Engineer: The target is an Smr domain-containing protein from a Planctomycetota bacterium.

Target sequence: MDEQRDPSQAGRKIDLHGLRPEQALRRLFGALQTARVRGWTEVVVITGRGWGNDTGVAVLRGVVEAWLREEQARLVGVKSFSRQSHGGALDVCLRGRGEAERT

Starting minibinder: GKSFKEMKKEYKSKAFLEKVKKMSPEELVAYYKKERPEAKEDWEPLSIKEIVEILLQDAKIFGSKELEKVFEERLKELQ

Folding the sequences together gives this model.
């Protein structure tokens, strides 16, 4: 999708496509921390275009979603996430700057 | 990469605290980049201040008041 996106701007994307799962999760963690210090409350996580093949329905998407459900995601500021309807990305909501942090 | 449990253990260790106390701003940047080699390349690069802010967040998340003080002092020097 083009540039109409964004809670505020189209440049808030975390592109993980093509990465091996370990690399993708490390990139995800660091990018979420960057988003937090910049005060962004929504980011788009791109997991790829493995739409609909028997094994290509986003092995990476599944790994990322599992990570986002774990405690570490909440600790770094993730409030929720949802799949975009066309399957290649996740909308991730983050706590804003100054919101209470939980351990 | 490190698990959250491993990061928590590191951030609570005295060895890490003593190492961080001796790091220059440039060494902190190098440490961060070594620990997160998959940093986001298509956003504006992280400034030294932003990297220290991230490290301060980690100190708070993992419960090291000592590291919080160290990074807060470094942020004051960078402002």
């Amino acid at each position: 999708m083009d540039e109409q996106r964004d809670p505020s701007q189209a440049g808030r994307k975390i592109d993980l496509h093509g990465l091996r799962p370990e690399q993708a999760l490390r990139r995800l963690f660091g990018a979420l921390q960057t988003a937090r210090v910049r005060g962004w409350t929504e980011v788009v996580v791109i997991t790829g275009r493995g739409w609909g093949n028997d094994t290509g329905v986003a092995v990476l998407r599944g790994v990322v979603e599992a990570w986002l459900r774990e405690e570490q995601a909440r600790l770094v500021g993730v409030k929720s996430f949802s799949r975009q309807s066309h399957g290649g990305a996740l909308d991730v909501c983050l706590r804003g700057r100054g919101e209470a942090e939980r351990t | 990469g490190k698990s959250f449990k491993e990061m928590k253990k590191e951030y609570k260790s005295k060895a890490f605290l003593e190492k961080v106390k001796k790091m220059s701003p440039e060494e902190l940047v190098a440490y961060y980049k070594k620990e997160r080699p998959e940093a986001k390349e298509d956003w504006e690069p992280l400034s030294i201040k932003e990297i220290v802010e991230i490290l301060l967040q980690d100190a708070k998340i993992f419960g090291s008041k000592e590291l919080e003080k160290v990074f807060e002092e470094r942020l004051k020097e960078l402002q």

Analyst: Every structure and outcome here is a computed prediction, with nothing measured in a lab.

Engineer: The first candidate makes E38D in a loop and Q57H in helix 5. Glu38 only grazes target Arg27, and Gln57 brushes target Gln33, Arg36 and Val37. What happens?

Analyst: It is predicted to bind better and becomes the baseline. Asp38 has no lasting contact, while His57 rests against target Arg36 and hydrogen-bonds to it. Target Arg26 also gains a hydrogen bond to binder Gly1's backbone and a salt bridge to binder Glu6. The histidine ring plausibly helps, though neither substitution is tested alone.

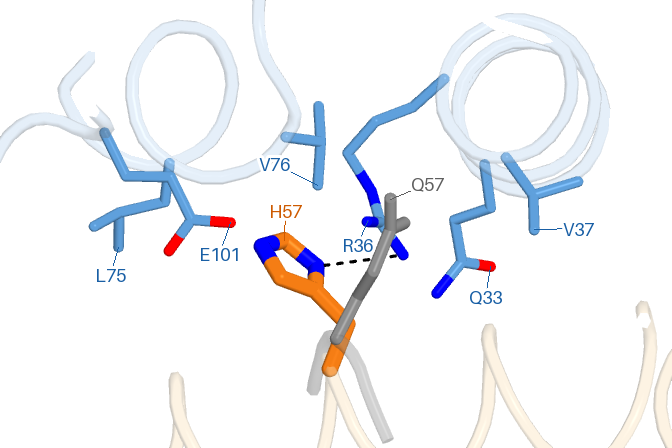
Q57H, with the old side chain gray, the new one orange, and target residues including Gln33, Arg36 and Val37 blue. These views use one predicted model apiece and draw its polar contacts as dashes; the discussion ignores those that don't recur across predictions.

Engineer: What about L46I and E50R? Loop residue Leu46 lies against target Thr34, and Glu50 in helix 5 touches target Val37 and salt-bridges to target Arg38.

Analyst: Predicted binding is worse. The binder shifts, Ile46 loses steady contact, and Arg50 hydrogen-bonds to target Val37's backbone but sits near target Arg97. Trading a salt bridge for like-charge repulsion probably contributes.

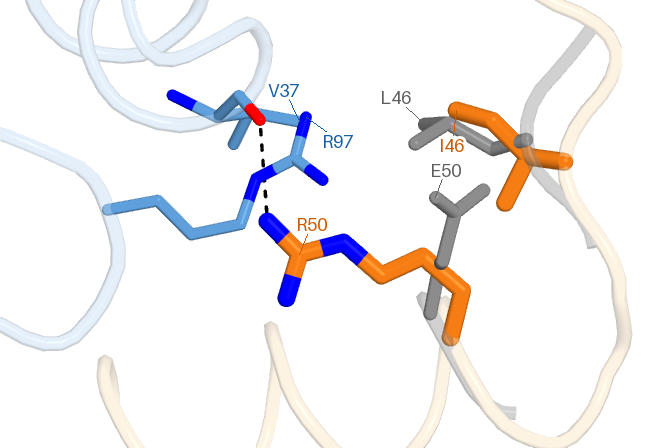
E50R and L46I with target Val37 and Arg97, the old binder laid onto the new pose.

Engineer: Next, W43L with L46Q. Trp43 in helix 4 contacts target Arg12, Ile14, Ala31, Thr34 and Trp40, and hydrogen-bonds to target Gly11's backbone. Leu46 meets target Thr34.

Analyst: This pair is predicted to bind far worse. Leu43 keeps target Ile14 and Trp40 and makes a backbone hydrogen bond to target Thr34, while Gln46 merely skims target Arg38. Poorer coverage of a largely nonpolar patch is the likely cost.

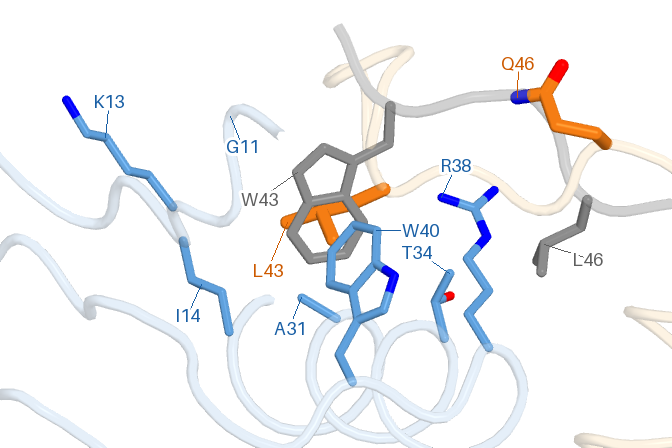
W43L and L46Q with target Ile14, Thr34, Arg38 and Trp40.

Engineer: And K2R with E44Q? Loop residue Lys2 brushes target Arg26 and Phe29, and the backbone of Glu44, in helix 4, hydrogen-bonds to target Arg38.

Analyst: It is expected to bind worse. Gln44 keeps that bond and Arg2 grazes target Arg26, but binder Gly1 and Glu6 let go of that arginine. Removing negative charge beside an arginine-rich surface may hurt.

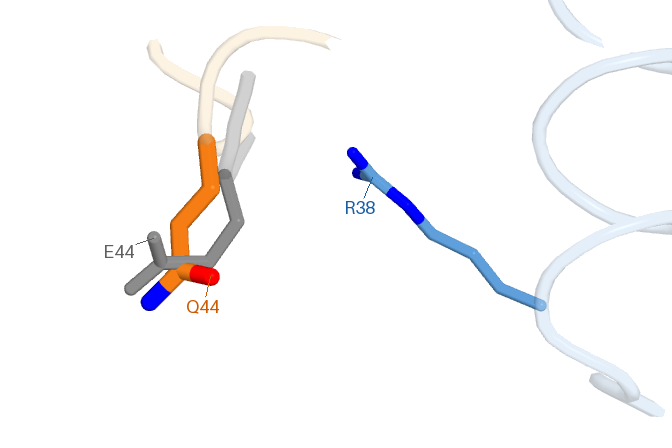
E44Q beside target Arg38.

Engineer: How do E44V and L46V fare, replacing the glutamate bonded to target Arg38 and the leucine on target Thr34?

Analyst: Far worse, in predicted binding. Val44 retains the backbone bond, but Val46 leaves target Thr34, and binder Pro45 loses its backbone bond to target Arg38. Valine is short and a poor helix former, so both reach and local shape may suffer.

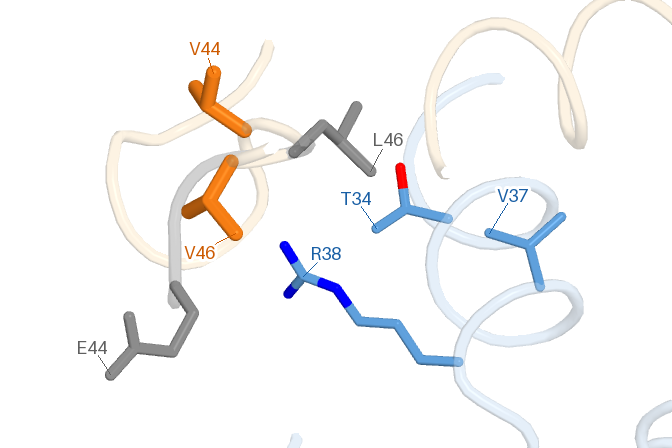
L46V and E44V near target Thr34, Val37 and Arg38.

Engineer: Consider M7E, P45E and H57D. Met7 in helix 1 rests on target Phe29, loop residue Pro45 bonds to target Arg38, and His57 holds target Arg36.

Analyst: The candidate is predicted to bind far worse. The pose moves, Glu7 has no stable partner, and Glu45 and Asp57 hardly reach the target. Added negative charge apparently cannot replace fitted contacts, even near arginines.

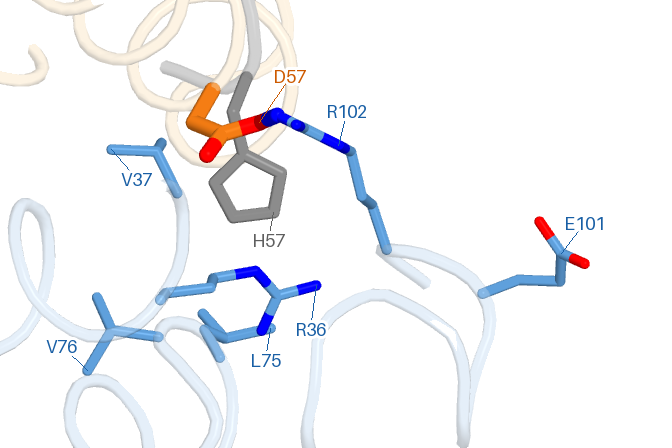
H57D with target Arg36, Val37, Leu75 and Val76.

Engineer: What of W43F and I54V? Trp43 covers the patch around target Ile14, and Ile54 in helix 5 sits against target Gln33 and Val37.

Analyst: Modelled binding is far worse. Both smaller residues keep their packing partners, but Phe43 lacks the indole NH and loses the hydrogen bond to target Gly11. That loss, or looser packing at either site, could be responsible.

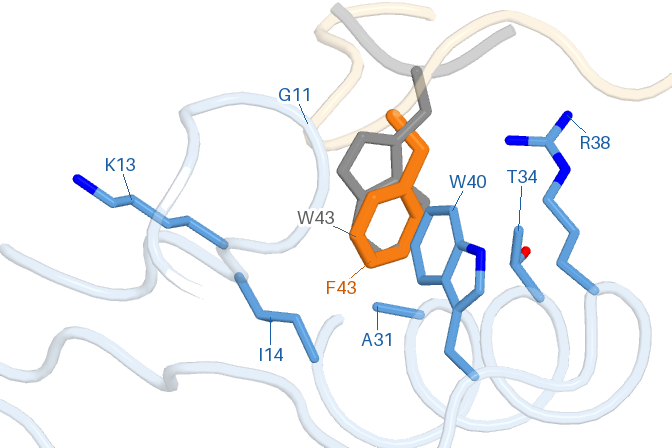
W43F with target Gly11, Ile14, Ala31, Thr34 and Trp40.

Engineer: Now K40Q and E50Y. Lys40 in helix 4 lightly touches target Asp15 and Arg27, and Glu50 pairs with target Arg38.

Analyst: This one is predicted to bind worse. Gln40 makes no steady contact, and Tyr50 lies on target Val37 and Arg38 without a salt bridge. Packing seems a poor substitute for that charge pair.

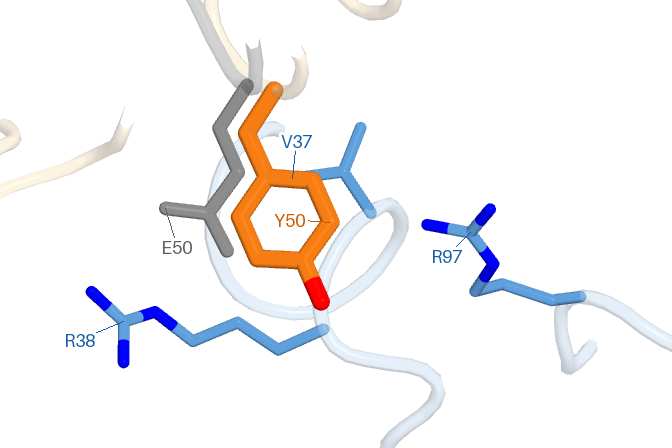
E50Y near target Val37, Arg38 and Arg97.

Engineer: Suppose E50N replaces that same partner of target Arg38, alongside D58E. Asp58 in helix 5 hydrogen-bonds to target Gln33.

Analyst: The prediction is worse binding. Asn50 keeps only target Val37, and the longer Glu58 lies against target Phe29 instead of bonding to target Gln33. Either lost polar interaction could matter.

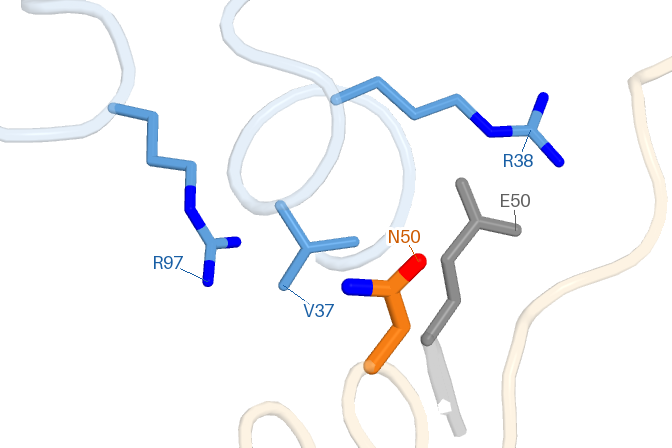
E50N near target Val37, Arg38 and Arg97.

Engineer: What about A39G, E53K and I61A? Loop residue Ala39 grazes target Arg27, while in helix 5, Glu53 touches target Val37 and Ile61 touches target Leu75.

Analyst: Together they are predicted to bind worse. Gly39 and Lys53 keep similar contacts, but in a shifted pose Ala61 leaves target Leu75 for Phe29 and Gln72. Lost bulk, a looser loop and the charge reversal are all possible causes.

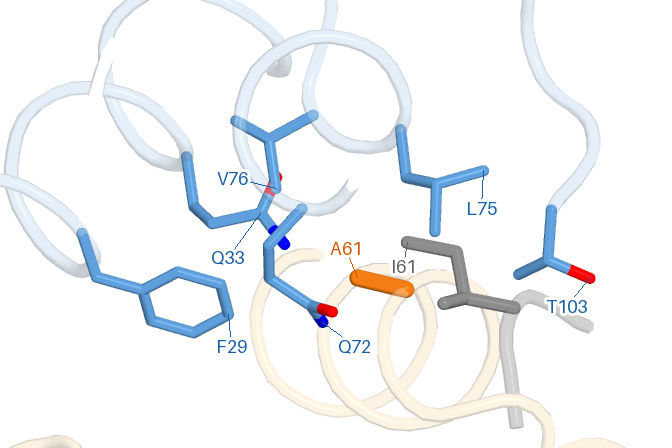
I61A with target Phe29, Gln72 and Leu75.

Engineer: Take K2L and L46P. Lys2 skims target Arg26 and Phe29, and Leu46 leans on target Thr34.

Analyst: Computed binding comes out worse. Both new residues make only glancing contact, the binder moves, and its Phe4 comes off target Phe29. Proline may constrain the loop unfavorably while covering less of target Thr34.

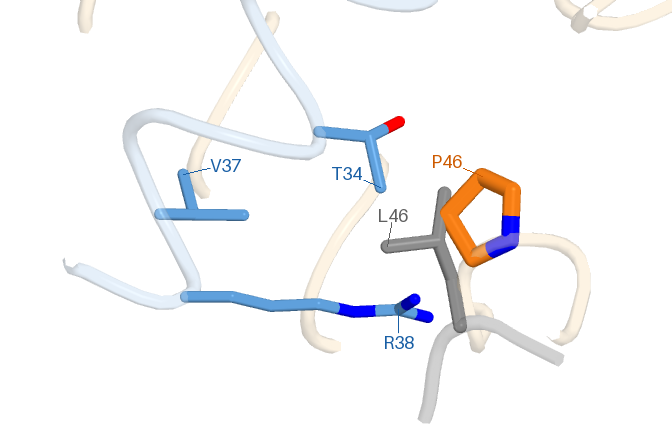
L46P near target Thr34, Val37 and Arg38.

Engineer: And G1M with E44D? The N-terminal Gly1 and Glu44 make backbone hydrogen bonds to target Arg26 and Arg38, respectively.

Analyst: It is predicted to bind worse. Asp44 keeps its bond, whereas Met1 trades its own for packing against target Gln23 and Arg26, and binder Glu6 loses its salt bridge. Fewer polar ties to target Arg26 may explain this.

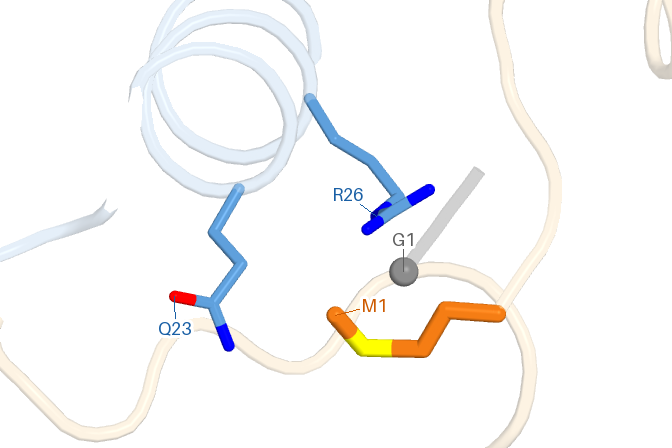
G1M with target Gln23 and Arg26, the old binder laid onto the new pose.

Engineer: Next come D38E, restoring the loop's original glutamate, and D42F in helix 4. Neither aspartate has a steady target contact.

Analyst: The pair is predicted to bind better and becomes the baseline. In a shifted pose, Phe42 nestles against target Ile14, Arg27, Ala31 and Thr34, with a backbone hydrogen bond to the threonine, while binder Trp43 leaves target Ile14 and Ala31. Glu38 contacts target Gln23 and Arg27 and salt-bridges to target Arg26. An aromatic ring on the nonpolar patch and an acid among arginines both make chemical sense, but their shares cannot be separated.

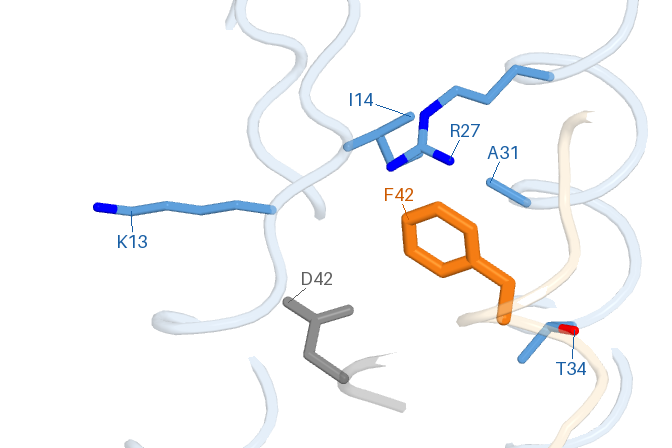
D42F with target Ile14, Arg27, Ala31 and Thr34, the old binder laid onto the new pose.

Engineer: From there, what do E38N, F42I and E50D do? Glu38 and Glu50 pair with target Arg26 and Arg38, and Phe42 covers the patch around target Ile14.

Analyst: Binding is predicted to be far worse. Asn38 disengages, Ile42 only brushes target Lys13, and Asp50 keeps target Val37 without the salt bridge. The pose shifts and binder Trp43 returns to the patch. The shorter side chains probably lack the reach needed.

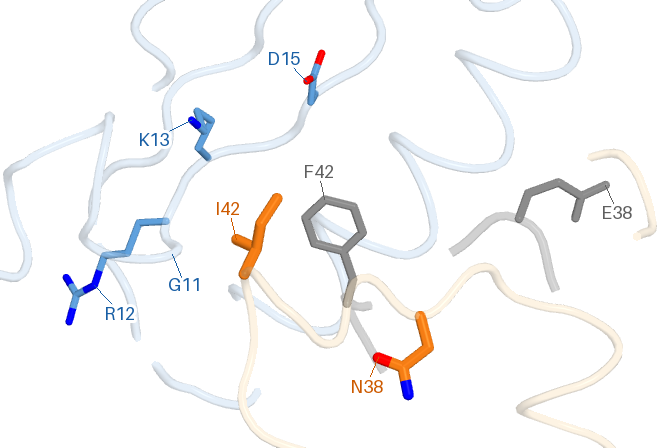
F42I and E38N with target Gly11, Arg12, Lys13 and Asp15, the old binder laid onto the new pose.

Engineer: How about R36N, E38D and K60L? The binder's loop residue Arg36 hydrogen-bonds to target Gln33, Glu38 engages target Gln23, Arg26 and Arg27, and Lys60 in helix 5 has no lasting contact.

Analyst: This candidate is predicted to bind better, so all three enter the baseline. Asn36 hydrogen-bonds to target Arg26. Asp38 gives up the salt bridge but keeps target Gln23 and Arg27, and Leu60 stays off the target. Binder Lys2, Ser3 and Phe4 gain contacts with target Arg26, Glu22 and Trp67, respectively. Shedding positive charge may let the binder settle against this arginine-rich face, though no substitution is isolated.

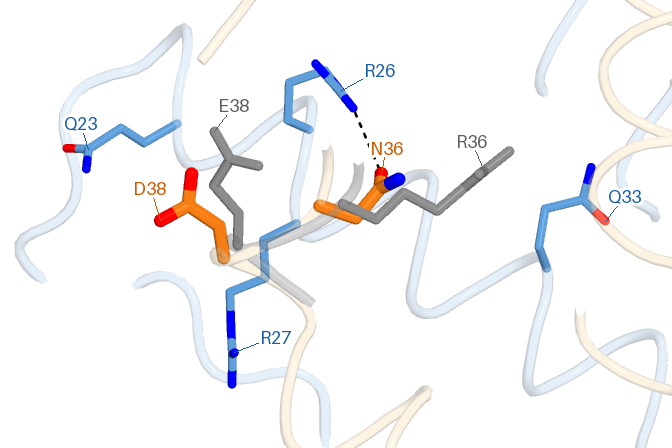
E38D and R36N with target Gln23, Arg26, Arg27 and Gln33.

Engineer: Then M7E, A39Y and I54L? Met7 rests on target Phe29, Ala39 on target Gly30, and Ile54 on target Gln33 and Val37.

Analyst: Expected binding is far worse, even though Glu7 salt-bridges to target Arg26, Tyr39 adds target Arg27 and Leu54 adds target Thr34. Binder Phe42 loses its contact with target Arg27 and its bond to target Thr34. The new residues may crowd it, and losing methionine from target Phe29 may also cost.

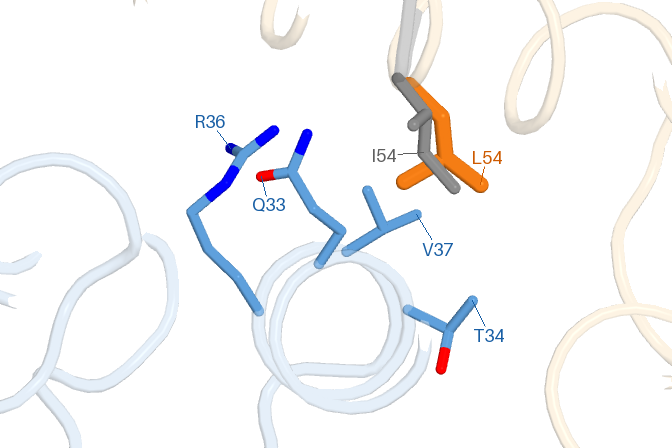
I54L with target Gln33, Thr34, Arg36 and Val37.

Engineer: What happens with S3P, E35N and I61V? Loop residue Ser3 touches target Glu22, Glu35 in helix 3 bonds through its backbone to target Arg26, and Ile61 contacts target Phe29, Gln72, Leu75 and Val76.

Analyst: Predicted binding is about the same, so the baseline stays. Pro3 makes only faint contact, Asn35 keeps the backbone bond, and Val61 retains target Phe29 and Gln72. The lost contacts may be peripheral.

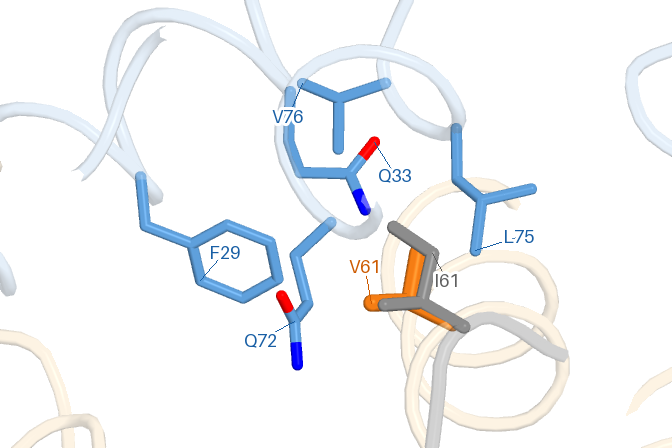
I61V with target Phe29, Gln72, Leu75 and Val76.

Engineer: And K2L with L60Y? Lys2's backbone hydrogen-bonds to target Arg26, and Leu60 has no steady partner.

Analyst: It is predicted to bind about as well, and is not carried forward. Leu2 keeps the bond, which presumably needs no particular side chain. Tyr60 reaches target Leu75 with no evident net benefit.

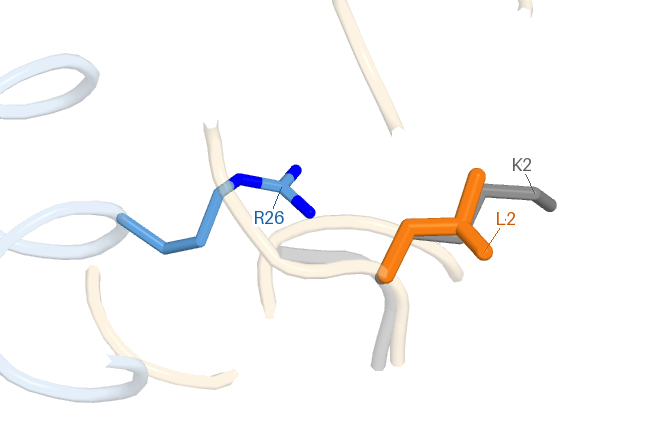
K2L beside target Arg26.

Engineer: Which design is best overall?

Analyst: The one carrying R36N, E38D, D42F, Q57H and K60L. It is predicted to bind far better than the start, with a confidently modelled interface.

Final sequence: GKSFKEMKKEYKSKAFLEKVKKMSPEELVAYYKKENPDAKEFWEPLSIKEIVEILLHDALIFGSKELEKVFEERLKELQ

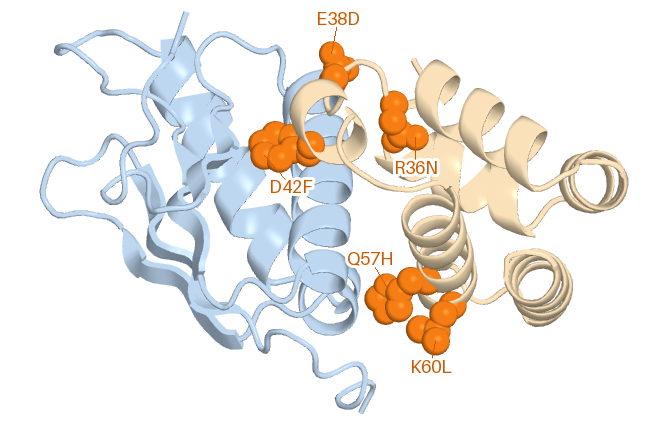
The whole final complex, with the target pale blue, the binder pale orange, and side chains that differ from the start as orange spheres.

Engineer: What does this target want from a binder?

Analyst: Substitutions come in groups here, so individual preferences are inferences. The predictions favor an aromatic ring on the patch formed by target Ile14, Ala31 and Thr34, supplied first by binder Trp43 and finally by Phe42. They also favor nonpolar cover for target Phe29, from binder Phe4, Met7, Ile61 and Phe62. Binder Leu46 and Ile54 appear worth keeping, since every candidate replacing either is predicted to bind worse.

Around that core, the target's arginines suit well-placed acidic or neutral polar partners: binder Asn36 for target Arg26, binder Asp38 and Glu41 for target Arg27, binder Glu50 for target Arg38, and binder His57 for target Arg36. Binder Asp58 and His57 hydrogen-bond to target Gln33, and the backbone at binder positions 2, 35 and 45 adds further bonds.

The predictions disfavor candidates that shrink the aromatic anchor, replace binder Glu50, put a bulky residue at binder position 39, or swap fitted contacts such as those of binder Met7 and His57 for acids. In the final pose, binder positions 2, 3, 35 and 60 look more tolerant.